# A minibinder interface on a putative quinol monooxygenase

A phenylalanine that offers both its backbone and its ring to a binder marks this site on a putative quinol monooxygenase from Paenibacillus. A 63-residue minibinder pairs its third strand with the strand bearing that residue and lays its first helix against neighbouring target helices.

Target sequence: MIMIQAHMYVHPSEREDFLEQIGILQRKTREEAGNLCCLLYEAVEEKNTFVSIEKWRNQAALNRHNNTDHFVGFFQIADGYWVKPFKAEVHEVPDAYEEAGTADKAEAETEMEAEAEEGAEAGEEAAAEAEPRQEAHQSSSADAV

Starting binder: LAYDPEFNLRLRKTVDPSGTRSVTFELPPGLDPEIIKMLLQAHATDVTPEEFFARLRRYRRRR

Here is the predicted structure of the unmutated complex.
Amino acid sequence: MIMIQAHMYVHPSEREDFLEQIGILQRKTREEAGNLCCLLYEAVEEKNTFVSIEKWRNQAALNRHNNTDHFVGFFQIADGYWVKPFKAEVHEVPDAYEEAGTADKAEAETEMEAEAEEGAEAGEEAAAEAEPRQEAHQSSSADAV
Amino acid sequence: LAYDPEFNLRLRKTVDPSGTRSVTFELPPGLDPEIIKMLLQAHATDVTPEEFFARLRRYRRRR
Repeated sequence: MIMIQAHMYVHPSEREDFLEQIGILQRKTREEAGNLCCLLYEAVEEKNTFVSIEKWRNQAALNRHNNTDHFVGFFQIADGYWVKPFKAEVHEVPDAYEEAGTADKAEAETEMEAEAEEGAEAGEEAAAEAEPRQEAHQSSSADAV
Repeated sequence: LAYDPEFNLRLRKTVDPSGTRSVTFELPPGLDPEIIKMLLQAHATDVTPEEFFARLRRYRRRR
């Protein structure tokens, strides 16, 4: 799995065009095979400071992404947005770690099922969702259409 | 941390104990999208930052 953090420091006058253009890029990126995540965040502490978080299944998926018209087209115009240099951090997680992560996910799913079984009391709480039915007097009022 | 004055480019390549390969870089103005692509893929190479910079210089000379 490959994770990318792209730090973008946008000129205040370019904010709206930047948001439009990166929105197009990210929507098309999320449609690509092997894209696991593509989201944009703005720093609460610093307006017009953004980070994009991307996750890719493997190197082949990232290579295809870097050859797309939406990637190339964005970076042909992006230089005009930056008040400070664009900064990227790229992390490649090895396959052996990904296999262990898959096992951990399967284990977490099993634990969730076990918690749901222990939360058979939560299934009783789901039966307690029928408590709104005990408030049927209010529902009868709503039926006065 | 490696620096190339010709590109005004700072790049760091690391491998942690888990085997995670990482690259961090800042983009100077005026780089074409192909160089940006090469930088975003630099983690997938085993070359040193200095050899990576030599690849960038060869690319630019052919243009």

Binding has not been measured, and all structures and effects described here come from computational prediction. Each variant is made from, and compared with, the best design so far, called the incumbent. Target residues are labelled as such; all others belong to the binder.

## The first helix and the paired strand

The first variant changes leucine 31 to methionine and isoleucine 36 to valine. Leu31, in a loop, has no stable contact, while helical Ile36 rests on target Phe75. With both replacements, engagement will likely be enhanced, and they are carried forward. Val36 touches target Phe71 as well as Phe75, whereas Met31 has no steady partner. Valine may fit these rings better, although its effect is not isolated.

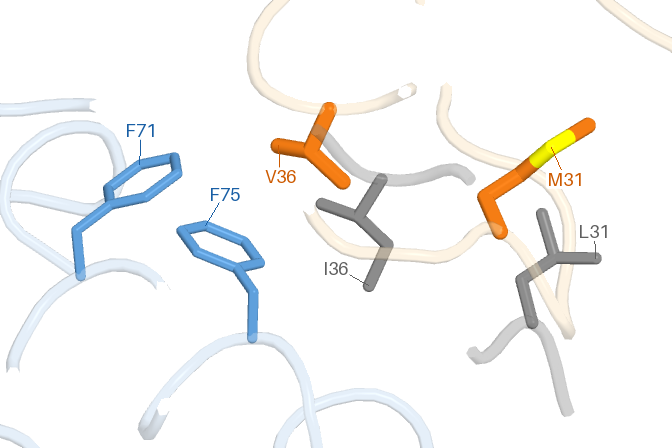
Isoleucine 36 to valine and leucine 31 to methionine, with old side chains gray, new ones orange, and target Phe71 and Phe75 blue. Throughout, dashed lines are the polar contacts of just the one model drawn; the text follows the consensus of the predictions, so the two can differ.

In the strand, glutamate 26 to aspartate and leucine 27 to phenylalanine alter residues lying against target Lys87 and Phe86, respectively. The change greatly decreases predicted affinity. Those contacts persist, but Pro33 leaves target Val72 and Gln41 loses its hydrogen bond to target Asn66, suggesting a disturbance that reaches the helix.

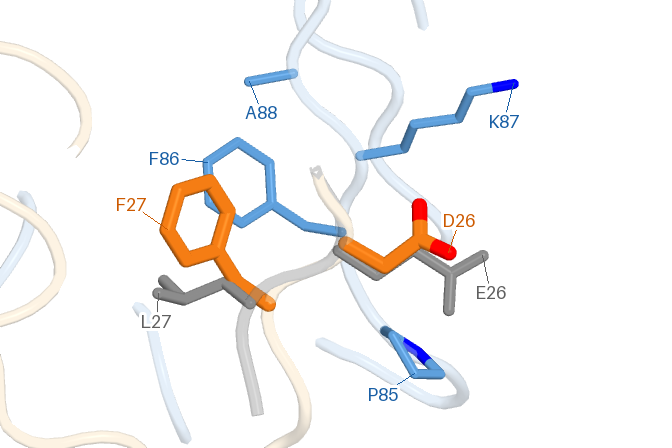
Glutamate 26 to aspartate and leucine 27 to phenylalanine, beside target Phe86 and Lys87.

Phenylalanine 25 to valine shortens a strand residue that covers target Phe86 and Ala88 and pairs with the latter's backbone. The variant is modelled as strongly affinity-reducing. No reliable bound arrangement emerges, so the ring probably anchors the strand.

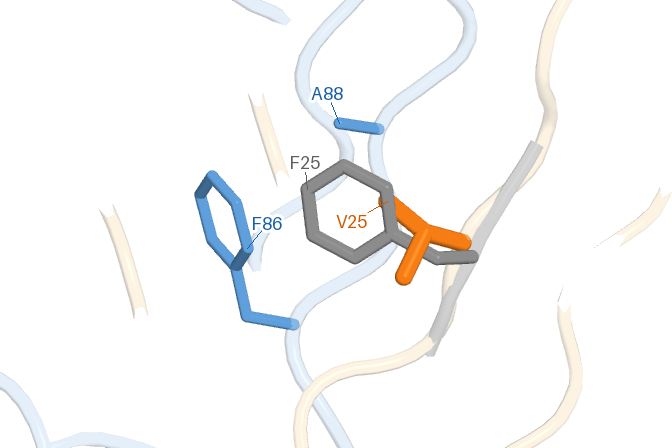
Phenylalanine 25 to valine, beside target Phe86 and Ala88.

Serine 18 to asparagine, valine 23 to alanine and glutamine 41 to glutamate come together. Loop residue Ser18 grazes target Pro94, Val23 pairs with the backbone of target Val90, and helical Gln41 hydrogen-bonds to target Asn63 and Asn66. Binding is expected to increase, and this variant becomes the incumbent. Asn18 has no steady contact, Ala23 keeps the pairing, and Glu41 rests on target Asn63 while bonding to Asn66. New contacts from Thr20 and Arg21 to target Glu92 suggest a better-seated strand.

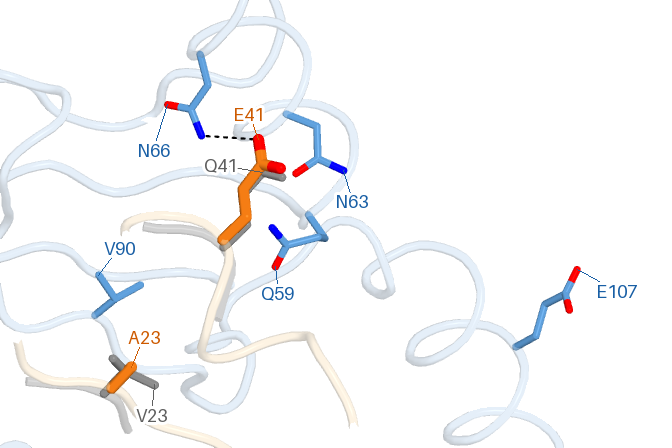
Glutamine 41 to glutamate and valine 23 to alanine, with target Asn63, Asn66 and Val90.

The next variant combines proline 29 to histidine, leucine 40 to tryptophan and histidine 43 to leucine. Loop residue Pro29 brushes target Asp79; in the helix, Leu40 meets target Phe71, while His43 hydrogen-bonds to target Gln59 and touches target Val90 and Glu92. The combination likely disfavors complex formation strongly. His29 and Trp40 gain contacts, but Leu43 retains only target Val90, and Pro33 and Val36 lose packing. Tryptophan may wedge the helix away.

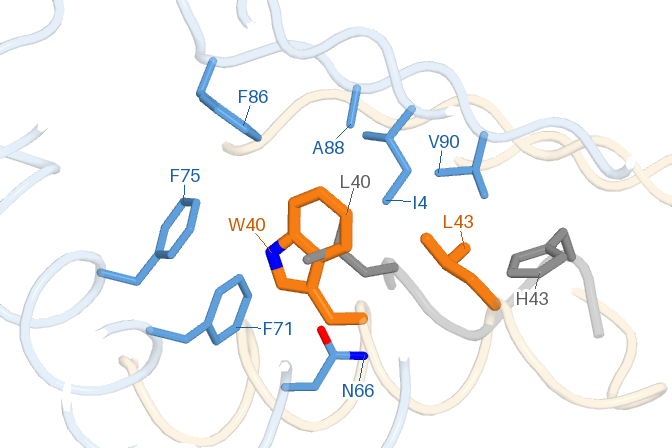
Leucine 40 to tryptophan and histidine 43 to leucine, with target Ile4, Phe71, Phe75 and Val90.

## The strand ends and the helix face

Threonine 20 to asparagine alters a strand residue touching target Glu92. If the binder takes on this replacement, engagement will likely be enhanced, and it joins the incumbent. Asn20 touches the same residue, so the contacts do not explain the gain.

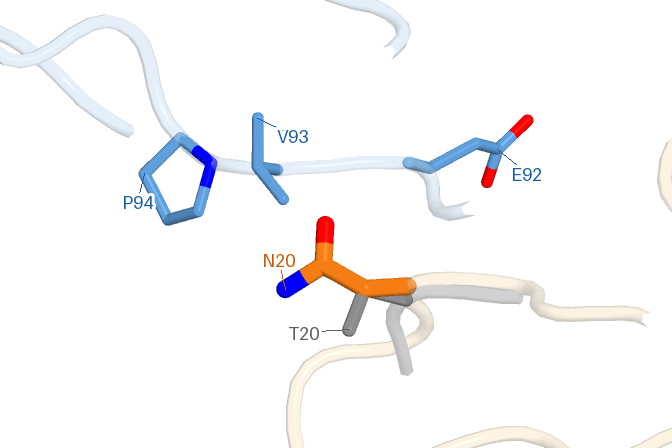
Threonine 20 to asparagine, near target Glu92, Val93 and Pro94.

Leucine 27 to phenylalanine, beside target Phe86, now accompanies lysine 37 to arginine. Helical Lys37 lies along target Asn66, Asn67 and Phe71, hydrogen-bonding to Asn67. The change decreases predicted affinity. Phe27 keeps leucine's contacts, but Arg37 reaches only target Asn66, and Pro33 and Val36 lose packing. Either larger side chain could unsettle the helix.

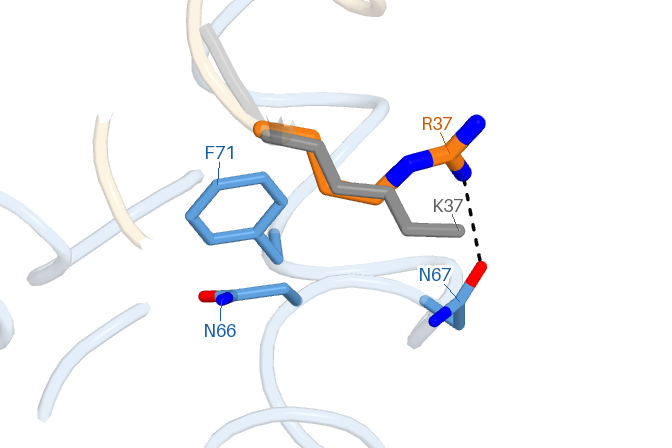
Lysine 37 to arginine, with target Asn66, Asn67 and Phe71.

Leucine 27 to lysine and glutamate 41 to glutamine alter the contacts with target Phe86 and with target Asn63 and Asn66, respectively. The variant is computed to be affinity-reducing. Lys27 gains a salt bridge to target Asp79 and Gln41 bonds to both asparagines, while Lys37 loses packing against target Asn67. The bridge may not repay the cost of placing a charge beside a hydrophobic surface.

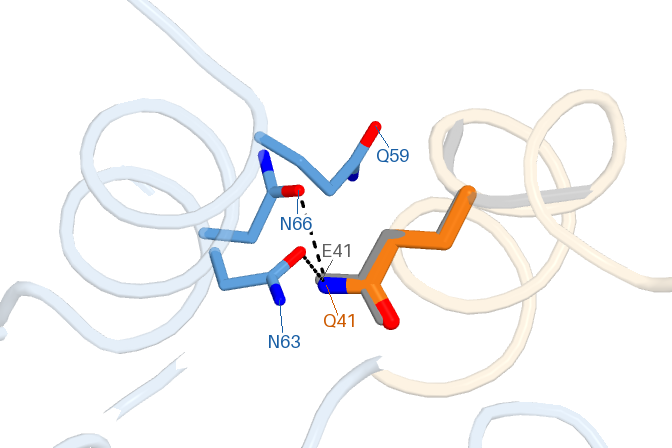
Glutamate 41 to glutamine near target Gln59, Asn63 and Asn66, with the old binder superposed on the new pose.

Asparagine 20 to serine, glutamate 26 to arginine and leucine 40 to histidine affect residues touching target Glu92, Lys87 and Phe71, respectively. Binding is expected to fall far below the incumbent's. Ser20 keeps its contact, Arg26 brings a positive charge close to target Lys87, and His40 adds contacts with target Ile4 and Asn66. Charge repulsion and partial burial of a polar ring are both plausible costs.

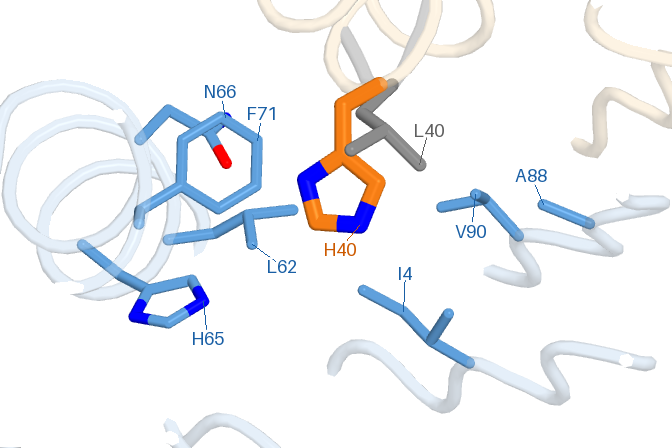
Leucine 40 to histidine, with target Ile4, Asn66 and Phe71.

Phenylalanine 25 to methionine, over target Phe86 and Ala88, is paired with glutamate 41 to glutamine, beside target Asn63 and Asn66. The pair likely disfavors complex formation. Gln41 hydrogen-bonds to target Gln59, Asn63 and Asn66, but Met25 misses target Phe86 and helix packing thins. As with valine, loss of the ring may be responsible.

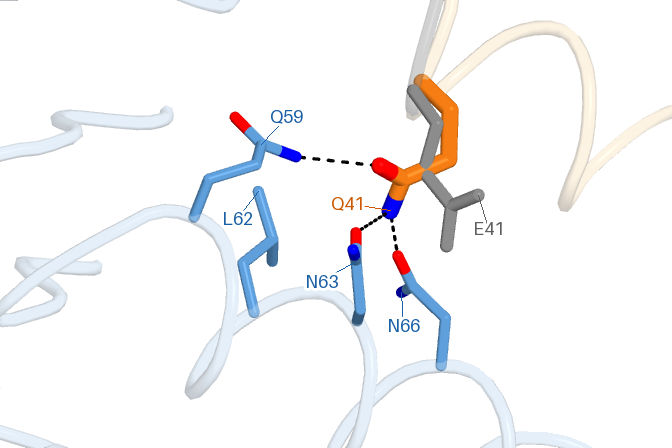
Glutamate 41 to glutamine, with target Gln59, Asn63 and Asn66.

Leucine 27 to tryptophan, glutamate 41 to asparagine and histidine 43 to leucine alter residues whose partners include target Phe86, Asn63 and Gln59, respectively. Engagement will likely be severely impaired. Trp27 reaches target Phe75, but the binder shifts, Asn41 misses target Asn63, and Leu43 cannot hydrogen-bond to target Gln59. Added bulk and lost polar contacts may both contribute.

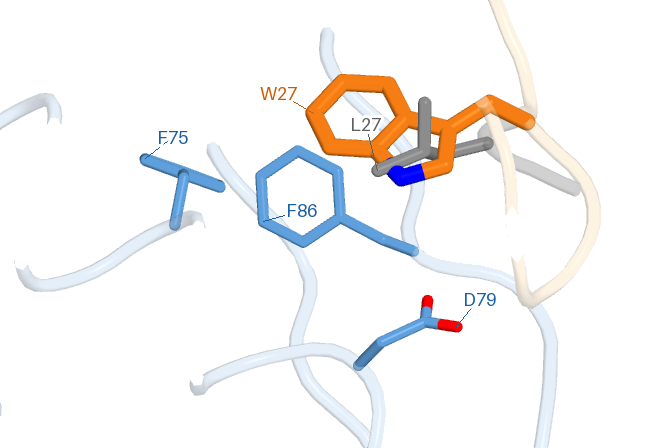
Leucine 27 to tryptophan, with target Phe75, Asp79 and Phe86.

Arginine 21 to histidine replaces a strand residue that holds target Glu92 through backbone hydrogen bonds, packing and a salt bridge. The change decreases modelled affinity. His21 keeps everything except the salt bridge, which suggests that the charge pair matters.

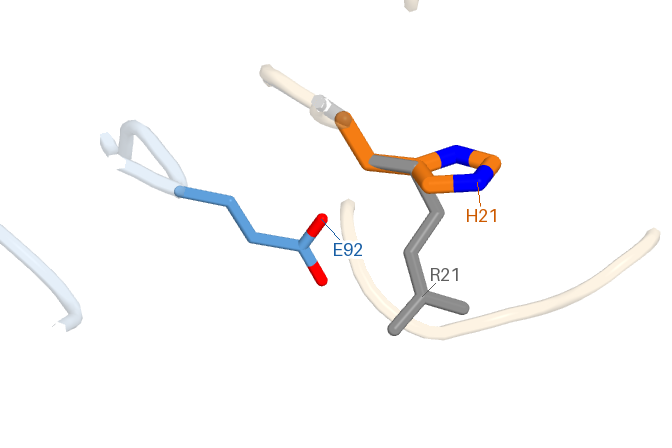
Arginine 21 to histidine beside target Glu92, with the old binder superposed on the new pose.

## The connecting loop and the helices

Leucine 27 to lysine and proline 29 to glutamate affect one residue resting on target Phe86 and another grazing target Asp79. The variant is predicted to be affinity-reducing. Lys27 keeps its backbone pairing but loses its packing, although Pro28 and Met31 gain contacts. Glu29 only brushes target Asp79. Lysine again may suit the aromatic surface poorly, and the neighbouring acids may repel.

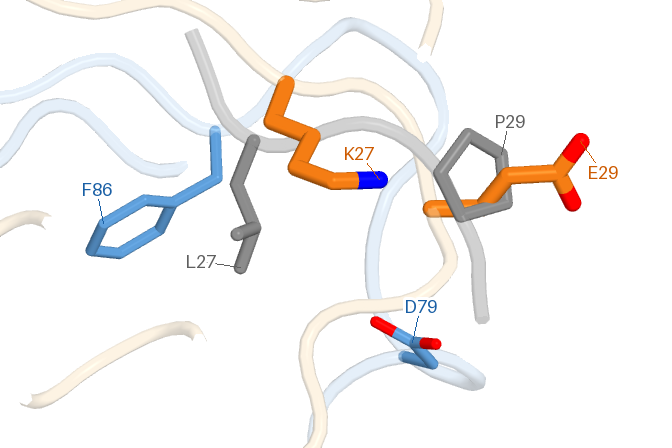
Leucine 27 to lysine and proline 29 to glutamate, with target Asp79 and Phe86.

Glycine 30 to proline alters a loop residue whose backbone hydrogen-bonds to target Asp79. Binding is expected to increase relative to the incumbent, and the replacement is kept. That bond disappears, as does Leu27's packing against target Phe86, but Pro28 now meets target Pro85 and Pro29 settles against target Asp79 and Trp82. Proline probably stiffens the loop in a complementary shape.

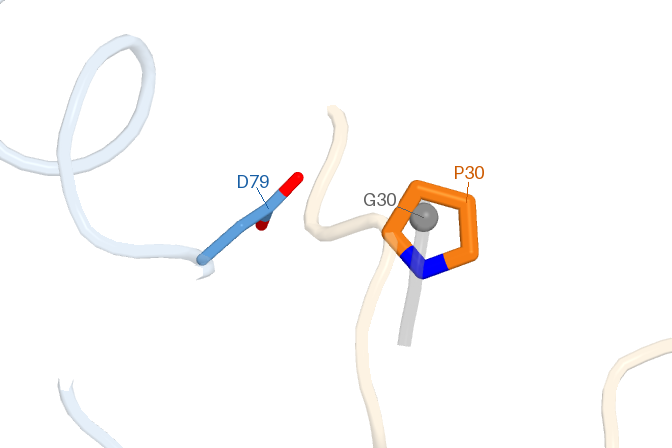
Glycine 30 to proline, beside target Asp79.

Proline 49 to valine and leucine 56 to isoleucine lie in the second helix, where neither old residue steadily touches the target. They likely leave complex formation about unchanged, and the incumbent stays. Neither new residue makes a stable contact. The binder shifts and Met31 meets target Ala78 and Asp79, without evident benefit.

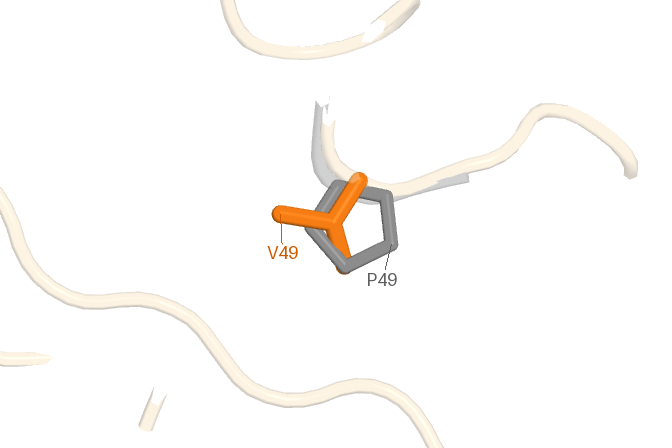
Proline 49 to valine, with the old binder superposed on the new pose and no target residue nearby.

Lysine 13 to leucine, proline 28 to aspartate and alanine 44 to glycine follow. Lys13, in the second strand, has no steady partner, Pro28 touches target Pro85, and helical Ala44 touches target Gln59. With these replacements, engagement will likely be impaired. Leu13 stays clear and Asp28 keeps its contact, but Gly44 loses target Gln59 and Leu40 loses target Asn66. Greater flexibility in the loop and helix may be the cost.

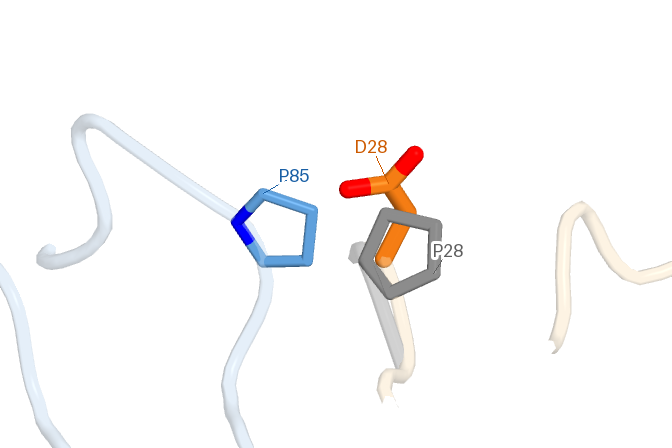
Proline 28 to aspartate beside target Pro85, with the old binder superposed on the new pose.

Proline 49 to valine, at a position without steady target contact, is also tested alone. It does not appreciably alter predicted affinity and is not retained. The binder again shifts, but Val49 stays out of the interface, which probably explains the tolerance.

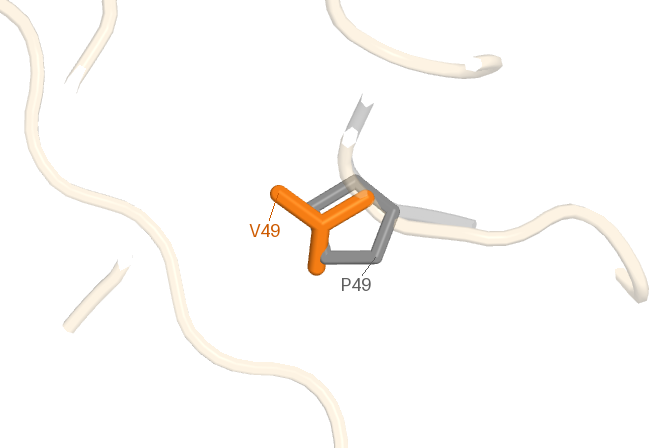
Proline 49 to valine, with no target residue close enough to draw.

Alanine 23 to phenylalanine, lysine 37 to isoleucine and leucine 40 to phenylalanine are combined. Ala23 pairs with target Val90, Lys37 bonds to target Asn67, and both Lys37 and Leu40 touch target Asn66 and Phe71. The variant is modelled as strongly affinity-reducing. Phe23 adds no contact, Ile37 keeps only target Asn66, and Phe40 spreads to target Ile4, Ala88 and Val90. Pro33 and Glu41 lose contacts, suggesting a less well-seated helix.

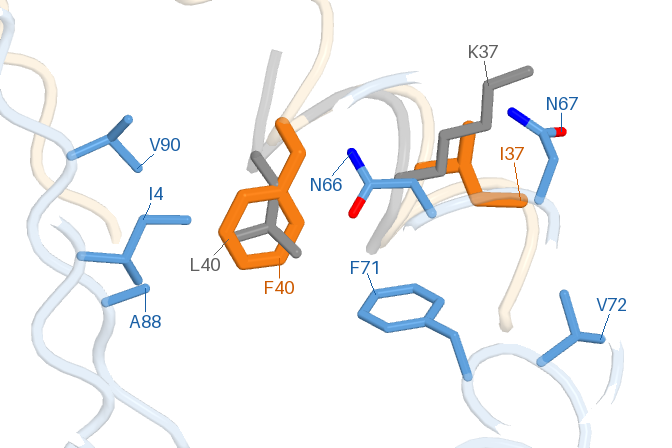
Leucine 40 to phenylalanine and lysine 37 to isoleucine, with target Ile4, Asn66, Asn67 and Phe71.

## The whole interface

The best design overall is the variant that introduces Pro30, which also carries Asn18, Asn20, Ala23, Met31, Val36 and Glu41. It is predicted to bind far better than the starting binder, with a confidently modelled interface.

Final binder: LAYDPEFNLRLRKTVDPNGNRSATFELPPPMDPEIVKMLLEAHATDVTPEEFFARLRRYRRRR

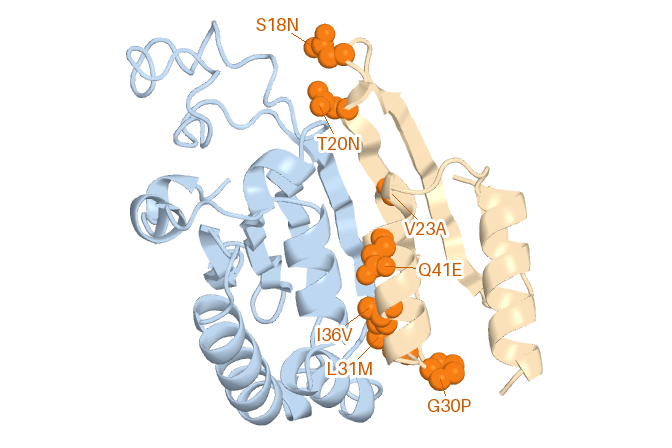
The final complex, with the target pale blue, the binder pale orange, and side chains that differ from the start as orange spheres.

The predictions favor a strand that pairs through positions 21, 23, 25 and 27 with target Glu92, Val90, Ala88 and Phe86. Single replacements support an aromatic ring at 25, a salt-bridging arginine at 21, asparagine at 20 and proline at 30. In the resulting loop, Met31 lies against target Phe75, Trp82 and Phe86.

Evidence elsewhere comes from combined replacements and is less certain. It favors modest aliphatic side chains at 27, 36 and 40, with the polar Lys37, Glu41 and His43 facing the target's asparagines and Gln59. It argues against aromatic residues at 27 or 40, lysine at 27, leucine at 43 and a positive charge opposite target Lys87. Above all, the predictions favor keeping strand and helix seated together over adding contacts through one bulky side chain.